The target is the NIF system FeS cluster assembly NifU N-terminal domain-containing protein from Candidatus Lokiarchaeota.

Target sequence: MLTLKRLKIGVDIKLDEKKDSFDEFVDNLQKQIIEQELEDYNEYIVNLFHDPKNWGKPKEYTVEEAYKGPCGDTMQFFLTIEDGVIKDAHFITDGCGASVATGSQTTLLIKSKLVDEVKKLTPEEIDEALHGLPDDHKHCAELAVRTLRKAIEKYTTHK

Starting minibinder sequence: NEREKARKRFEELSKKNEEKLEKIKKKFPEGDIKENIKMLKELVKAEKKNFKEFINSDALEILSEELFEVFMEAKELEKIIKVLEEKLNQ

Here is the predicted structure of the unmutated complex.
Amino acid sequence: MLTLKRLKIGVDIKLDEKKDSFDEFVDNLQKQIIEQELEDYNEYIVNLFHDPKNWGKPKEYTVEEAYKGPCGDTMQFFLTIEDGVIKDAHFITDGCGASVATGSQTTLLIKSKLVDEVKKLTPEEIDEALHGLPDDHKHCAELAVRTLRKAIEKYTTHK
Amino acid sequence: NEREKARKRFEELSKKNEEKLEKIKKKFPEGDIKENIKMLKELVKAEKKNFKEFINSDALEILSEELFEVFMEAKELEKIIKVLEEKLNQ
């Protein structure tokens, strides 16, 4: 297992633990990194990419699909669909932190929705739910929508 | 079985990456900043390779949490490298 400690927003770390000089250096930088992220992203996005909902491959699912966007990032969805309703959604990505937040938000938006509604989901709707992605990361919402539509098409043609 | 083989291989690669991190820790901060950056970049590359190998594997469902930690560590290391590079250029 990798041993580098990841600082989580809002979590207190016991201060009386003995730390080597690298760990102390990393702790100080992580606070600065979070502060820099909050200059680029709103707090909702920063929290979501450090603690995403629905990350991973579930044991069971109806359909999965991956799409590699022009930026080189790949997003993958795993959808559980019953009676035309998305009962559960999970995701994985190899992209940036914004891609993590975007994938997670997309799974939250589509859960309990009809497949026919989800077909119509727009990148702007995802962006709005994230309270606004920076301009240079708006493409993450496009990546999510294209991946989602491929998964829905796969489901539809599989039937 | 194939999932158990994949888990063992993931653990083997993760141990190699842990050894690289420990090597970096032993030299820090006394090492040359350029050498520290080089070693961190090699670790990031190895972590991304580990992630890439298992994100597409049959073992993904049992390794998803571990792969998230590898993914996030690589992202954190990249940010650390960027800070060190900025200090080198000042």
């Amino acid at each position: 297992m990798l041993t580098l400690k990841r600082l989580k927003i809002g979590v207190d770390i016991k201060l009386d633990e003995k730390k080597d000089s690298f760990d102390e250096f990393v702790d100080n930088l992580q606070k600065q990194i979070i502060e820099q992220e909050l200059e680029d992203y709103n707090e909702y996005i920063v929290n979501l990419f450090h603690d995403p909902k629905n990350w991973g491959k579930p044991k069971e699912y109806t359909v999965e699909e991956a799409y590699k966007g022009p930026c080189g990032d790949t997003m993958q969805f795993f959808l559980t669909i019953e009676d035309g309703v998305i009962k559960d959604a999970h995701f994985i990505t190899d992209g940036c932190g914004a891609s993590v937040a975007t994938g997670s938000q997309t799974t939250l938006l589509i859960k309990s929705k009809l497949v026919d509604e989800v077909k119509k989901l727009t990148p702007e709707e995802i962006d709005e739910a994230l309270h606004g992605l920076p301009d240079d990361h708006k493409h993450c919402a496009e990546l999510a929508v294209r991946t989602l539509r491929k998964a829905i098409e796969k489901y539809t043609t599989h039937k | 079985n194939e999932r158990e083989k994949a888990r063992k291989r993931f653990e083997e690669l993760s141990k190699k990456n842990e050894e690289k991190l420990e090597k970096i820790k032993k030299k820090f901060p006394e090492g040359d900043i350029k050498e520290n950056i080089k070693m961190l970049k090699e670790l990031v590359k190895a972590e991304k390779k580990n992630f890439k190998e298992f994100i597409n594997s049959d073992a993904l469902e049992i390794l998803s949490e571990e792969l998230f930690e590898v993914f996030m560590e690589a992202k954190e290391l990249e940010k650390i490298i960027k800070v060190l590079e900025e200090k080198l250029n000042q």

All structures are computed, and every effect reflects a model's assessment of the predicted interface, not a measurement.

Trial 1. Binder E76, in helix 3, lies against target R6 and hydrogen-bonds to Q30. How does E76L compare with the starting design?

Prediction: It ranks higher and becomes the reference, the best design so far, on which subsequent mutations are made. L76 meets target L4, L7 and V26, while binder E69 loses its salt bridge to target R6. The likely gain comes from putting a nonpolar side chain beside a hydrophobic patch, where a glutamate would be costly to shield from water.

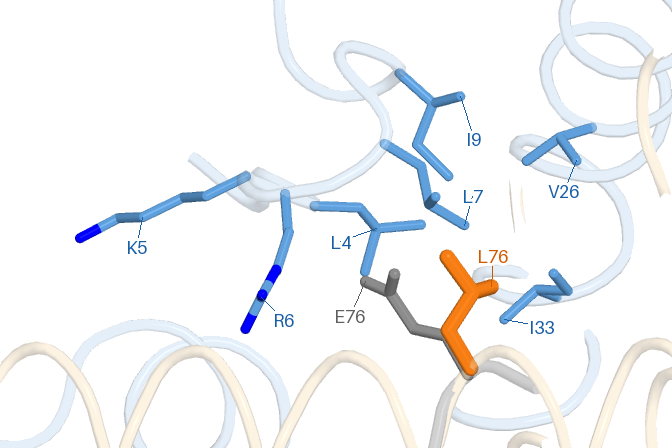
E76L is shown with the old side chain in gray, the new one in orange, and target residues including L4, R6, L7 and V26 in blue. These views use one predicted model apiece and draw its polar contacts as dashes; only those that persist from model to model count as bonds in the text.

Trial 2. Binder N36, in helix 2, has no consistent contact with the target. What does N36R do?

Prediction: The ranking is about the same, and the reference stays. The binder shifts on the target, but the arginine finds no lasting partner, which probably explains why its added length and charge make little difference.

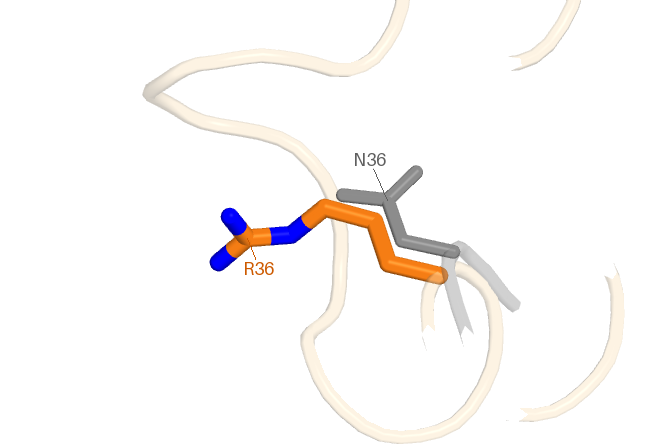
N36R is shown with no target residue near enough to draw.

Trial 3. Binder F51, in helix 2, rests on target W55 and D94, and binder M72, in helix 3, on target F49 and H50. How does F51Y+M72R fare?

Prediction: Predicted binding is weaker, and neither mutation is kept. Y51 hydrogen-bonds to the backbone of target T93 but leaves W55. R72 gives up target F49 and H50 and sits beside the positively charged target R6. Lost aromatic packing and charge repulsion are both plausible causes, and this trial cannot separate them.

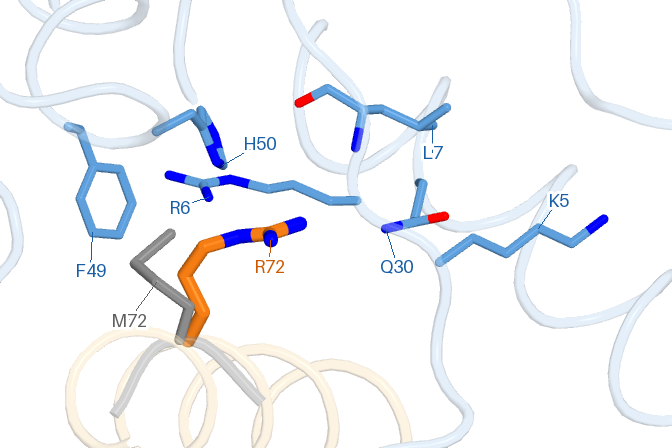
M72R is shown near target R6, Q30, F49 and H50.

Trial 4. In the reference, binder E73 in helix 3 forms a salt bridge with target R6. What follows from E73F?

Prediction: The design ranks about level with the reference and is not adopted. F73 lies against target L4, R6 and L7, and binder E47 now pairs with target R6. The new packing and the substitute salt bridge may offset the interaction that is removed.

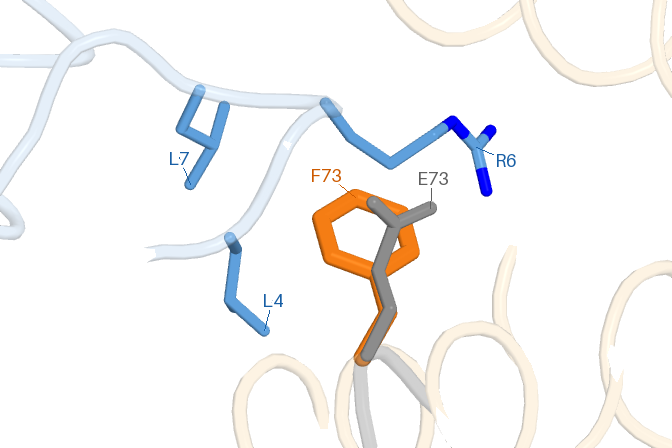
E73F is shown beside target L4, R6 and L7.

Trial 5. Binder F71, in helix 3, contacts target D94 and V100. What is the effect of F71H?

Prediction: Predicted binding is essentially unchanged, so F71 stays. Histidine retains the contact with target D94 and hydrogen-bonds to the backbone of G95, while binder K75 loses its own bond to that backbone. A polar ring seems acceptable here, perhaps because the nearby target surface is partly polar.

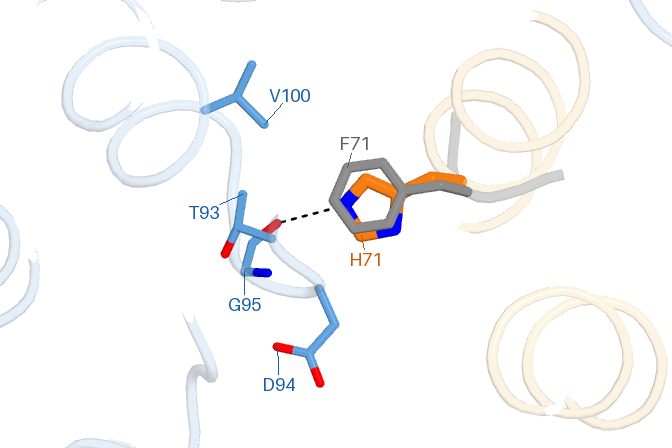
F71H is shown with target T93, D94, G95 and V100.

Trial 6. In helix 3, binder F68 sits against target P52 and W55, and binder F71 against target D94 and V100. Where does F68V+F71S rank?

Prediction: It ranks far lower and is discarded. The model cannot place the binder with confidence, so there are no new contacts to interpret. Replacing both rings with small side chains probably removes much of the surface that seats this helix, although the loss cannot be assigned to either mutation alone.

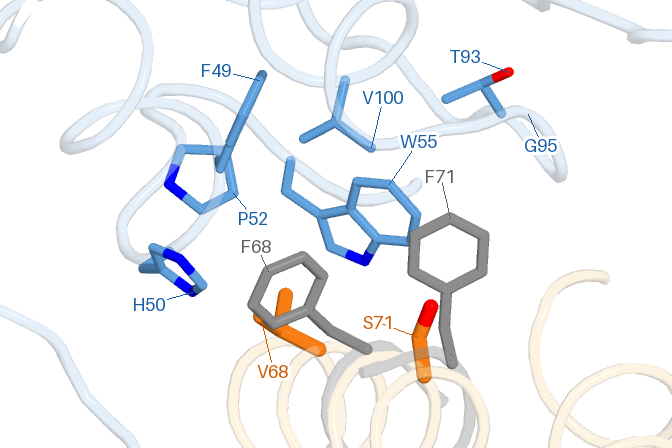
F68V+F71S is shown with target residues including P52, W55, G95 and V100.

Trial 7. Binder L60, in helix 3, touches target K57. Binder S64, a turn along, lies against target G56 and hydrogen-bonds to the K57 backbone, while its own backbone bonds to target W55. What does L60Q+S64D do?

Prediction: The pair weakens predicted binding and is dropped. Q60 reaches target G56 and bonds to the K57 backbone, but D64 only grazes target W55, G56 and K57. A small hydroxyl probably suits this close approach better than a carboxylate, which cannot donate a hydrogen bond, though L60Q may also contribute.

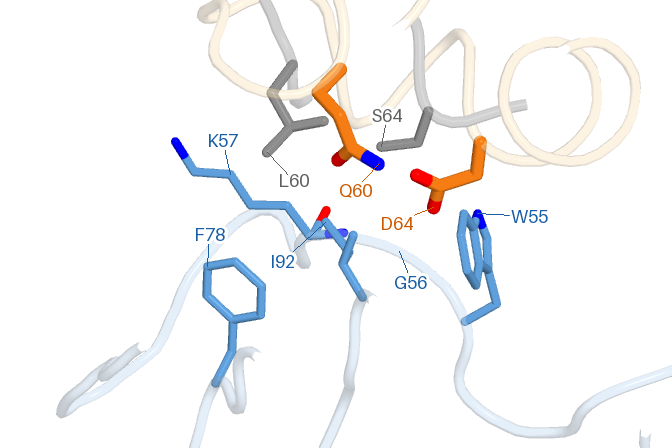
L60Q+S64D is shown near target W55, G56, K57 and I92.

Trial 8. The ring of binder F68, in helix 3, contacts target P52 and W55. How does F68Q compare with the reference?

Prediction: It ranks lower, so F68 remains. Glutamine still touches target W55 but loses P52, which binder M72 picks up as the binder moves. This single mutation shows that position 68 matters to the prediction, probably because a flexible amide covers the proline and tryptophan rings less well than a broad, nonpolar face.

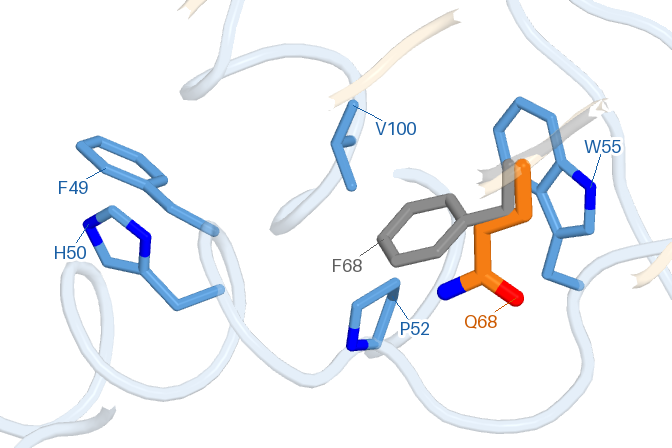
F68Q is shown with target F49, H50, P52, W55 and V100.

Trial 9. Binder K25, in helix 1, lies on target F22 and forms a salt bridge with D23. Binder L76, in helix 3, meets target L4, L7 and V26. What happens with K25G+L76M?

Prediction: Modelled binding is weaker, and the reference stands. G25 only brushes the target, and M76 contacts target Q30 and I33 instead of the leucine's partners. The lost salt bridge, glycine's tendency to destabilize helices and the altered packing at position 76 could each play a part.

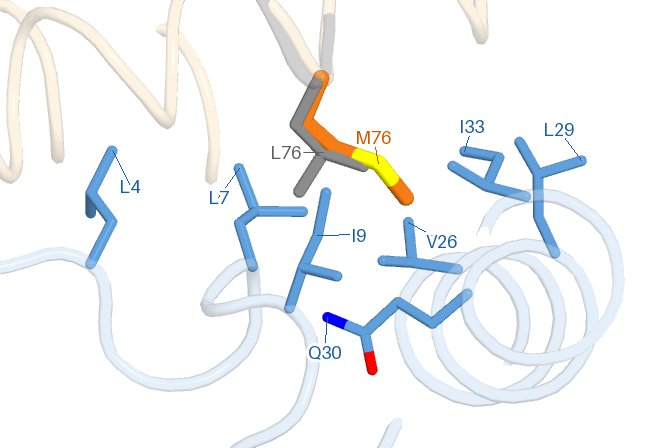
L76M is shown among target L4, L7, V26, Q30 and I33.

Trial 10. Binder K79, in helix 3, leans on target I33. How does K79N fare?

Prediction: The ranking hardly moves, and K79 is retained. Asparagine also reaches target I33, suggesting that this contact needs neither the length nor the charge of lysine.

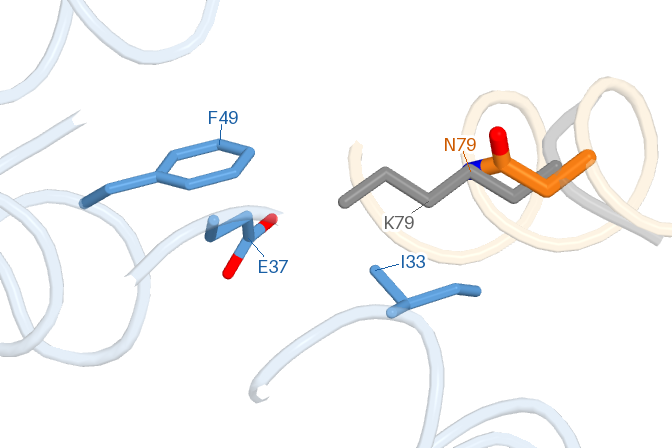
K79N is shown beside target I33, E37 and F49.

Trial 11. Binder E61, in helix 3, touches target K59. What is the effect of E61D?

Prediction: Expected binding is about the same, so the reference is unchanged. The shorter aspartate touches target K57 instead. Either acid lies beside a lysine of the same target loop, which may make side-chain length unimportant here.

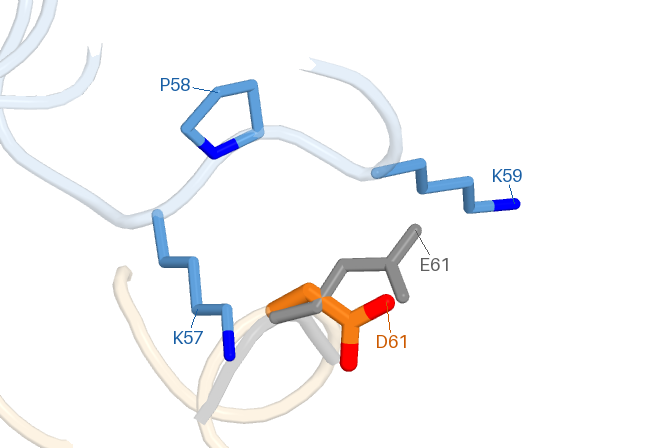
E61D is shown with target K57, P58 and K59.

Trial 12. Binder V70, in helix 3, makes no persistent target contact. Where does V70F rank?

Prediction: It ranks lower and is set aside. F70 has no lasting target partner either, yet the binder moves and its K75 loses the hydrogen bond to the backbone of target G95. Direct contacts at position 70 do not explain the result. The larger ring might disturb packing within the binder.

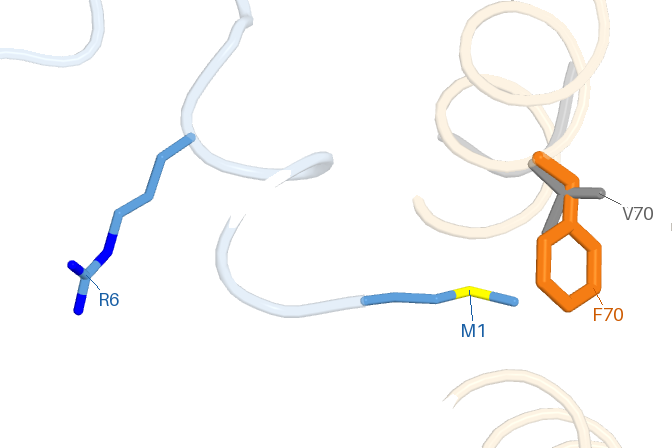
V70F is shown with target M1 and R6.

Trial 13. Binder L21, in helix 1, rests on target F22, and binder F68, in helix 3, on target P52 and W55. What does L21Y+F68V do?

Prediction: Predicted binding is far weaker, and both mutations are dropped. In a shifted pose, Y21 spreads over target L2, T3, L4 and F22, while V68 keeps only target W55. Binder S64 also loses its backbone hydrogen bond to target W55 and its contact with G56. Every trial so far that removes F68 ranks lower, making that loss the likelier cause, but L21Y is not tested alone.

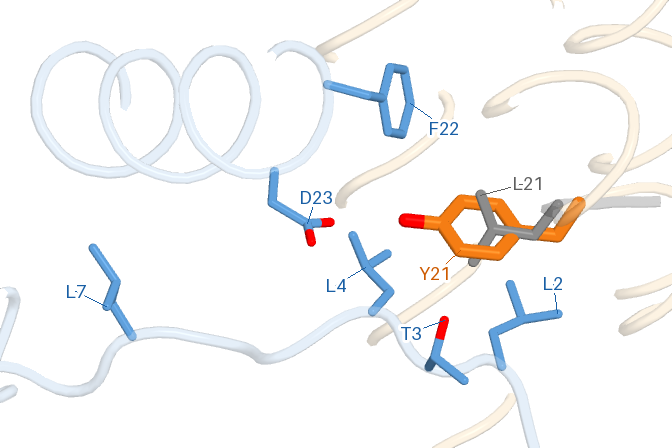
L21Y is shown near target L2, T3, L4 and F22.

Trial 14. In helix 3, binder E65 has no regular target partner, and binder E73 forms a salt bridge with target R6. What follows from E65D+E73F?

Prediction: The pair roughly ties with the reference and is not carried forward. D65 remains unengaged, and F73 lies against target R6 and L7. As with E73F alone, packing appears to compensate for the salt bridge without improving on it.

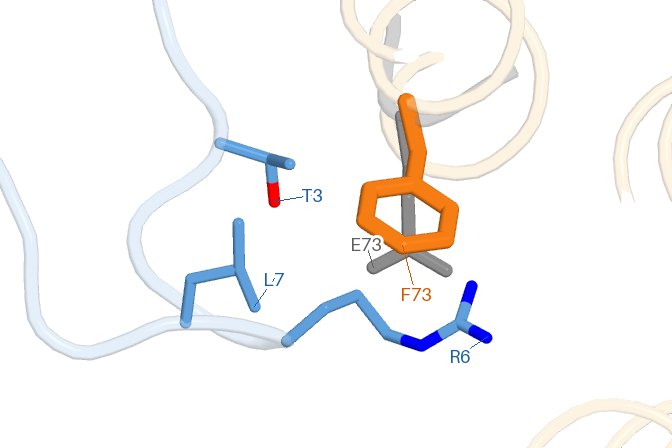
E73F is shown beside target T3, R6 and L7.

Trial 15. Binder I80, in helix 3, sits against F25 and L29 on a target helix. How does I80K compare with the reference?

Prediction: It ranks far lower, so I80 stays. Lysine keeps the contact with target L29 but loses F25, and the salt bridge between binder K25 and target D23 disappears. The likely problem is a charged group on a hydrophobic helix face, with no partner to compensate for the water it sheds.

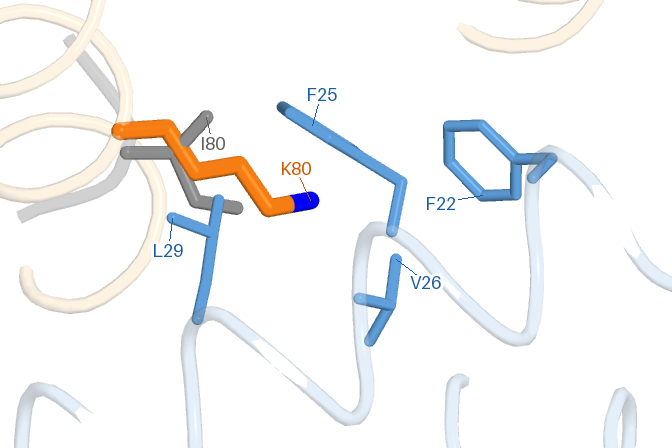
I80K is shown with target F22, F25, V26 and L29.

Trial 16. Binder F51, in helix 2, contacts target W55 and D94. What happens with F51A?

Prediction: Computed binding is much weaker, and the mutation is rejected. Alanine makes no lasting target contact, and binder F71 loses its contact with target V100. The F51 ring probably both covers target W55 and supports neighboring packing. This fits the lower-ranked design containing F51Y, in which position 51 also leaves target W55.

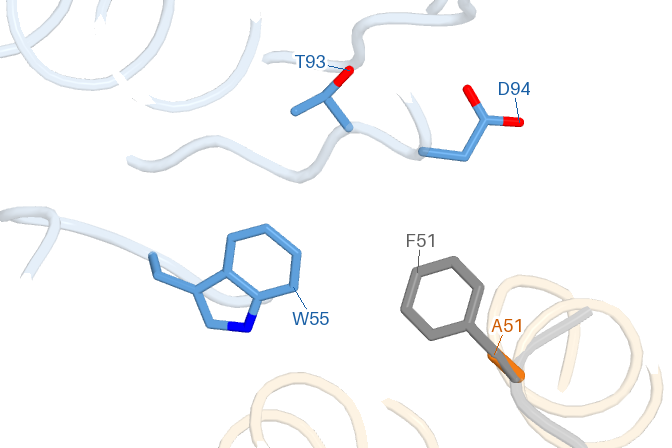
F51A is shown near target W55, T93 and D94.

Trial 17. Binder F28, in the loop after helix 1, touches target S21, F22 and F25. What is the effect of F28M?

Prediction: There is little change in rank, and the reference keeps F28. Methionine still covers target F22 and F25, and binder P29 now touches F25 as well, although binder K25 loses its salt bridge to target D23. Nonpolar bulk seems sufficient here, even without a ring.

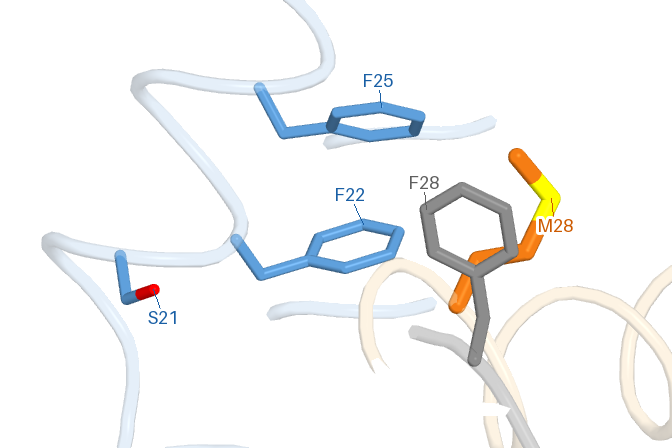
F28M is shown with target S21, F22 and F25.

Trial 18. In helix 3, binder V83 rests on target L29, and binder K87 only skims target F25. How does V83I+K87E fare?

Prediction: Predicted binding is stronger, and this design becomes the reference. I83 spans target L29 and I33, while E87 has no consistent target contact. Elsewhere, binder E69 regains its salt bridge with target R6 and binder L77 meets target L4, though binder I80 leaves target F25. Isoleucine's extra carbon plausibly extends the hydrophobic packing, but the charge reversal at position 87 may also help, and neither mutation is tested alone.

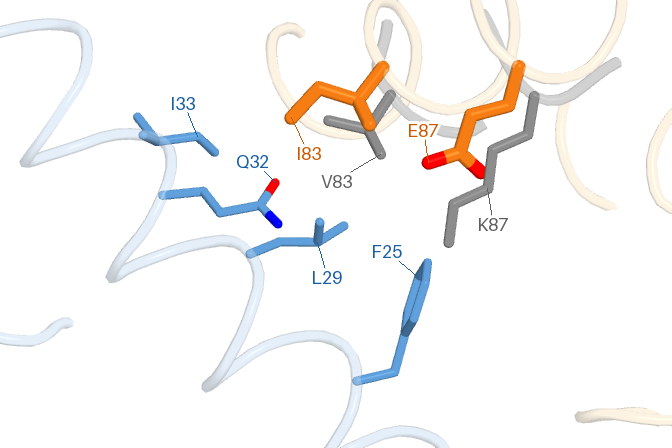
V83I+K87E is shown beside target F25, L29, Q32 and I33.

The best design overall carries E76L+V83I+K87E. It ranks far higher than the starting design, and its interface is predicted with confidence.

Final sequence: NEREKARKRFEELSKKNEEKLEKIKKKFPEGDIKENIKMLKELVKAEKKNFKEFINSDALEILSEELFEVFMEAKLLEKIIKILEEELNQ

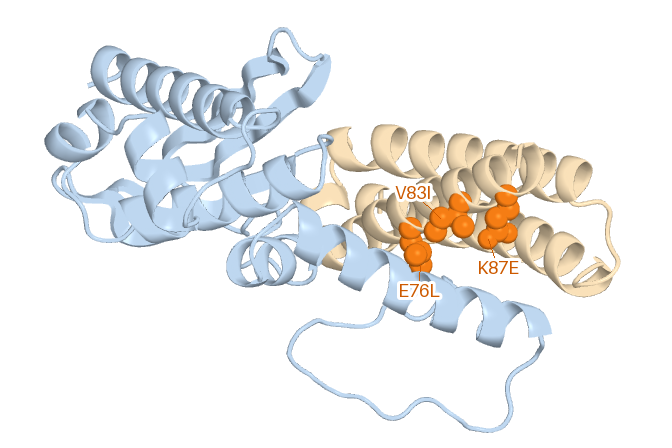
The whole final complex is shown with the target in pale blue, the binder in pale orange and the side chains that differ from the start as orange spheres.

The predictions favor a binder that covers both the loops around target W55 and the hydrophobic helix face running from target F22 to I33. At the loops, they favor phenylalanine at binder positions 51 and 68, both against target W55. Serine at binder position 64 appears to suit the nearby target backbone, although that evidence comes from a paired mutation. Binder position 71 accepts either phenylalanine or histidine.

Along the target helix, the favored binder side chains are aliphatic: leucine at 76, isoleucine at 80 and, together with E87, isoleucine at 83. Binder L76 contacts target Q30 in the final model, so its exact partners are less certain than its predicted benefit. Binder L21, K25 and F28 cover target F22, with methionine an acceptable alternative at 28. The substitutions tried at binder positions 36, 61, 65, 73 and 79 make little difference.

The predictions argue against removing the binder's rings at 51 or 68, placing lysine at 80, or adding a bulky ring at 70. Paired mutations also cast doubt on aspartate at 64, glycine at 25, methionine at 76, and arginine at 72 beside target R6.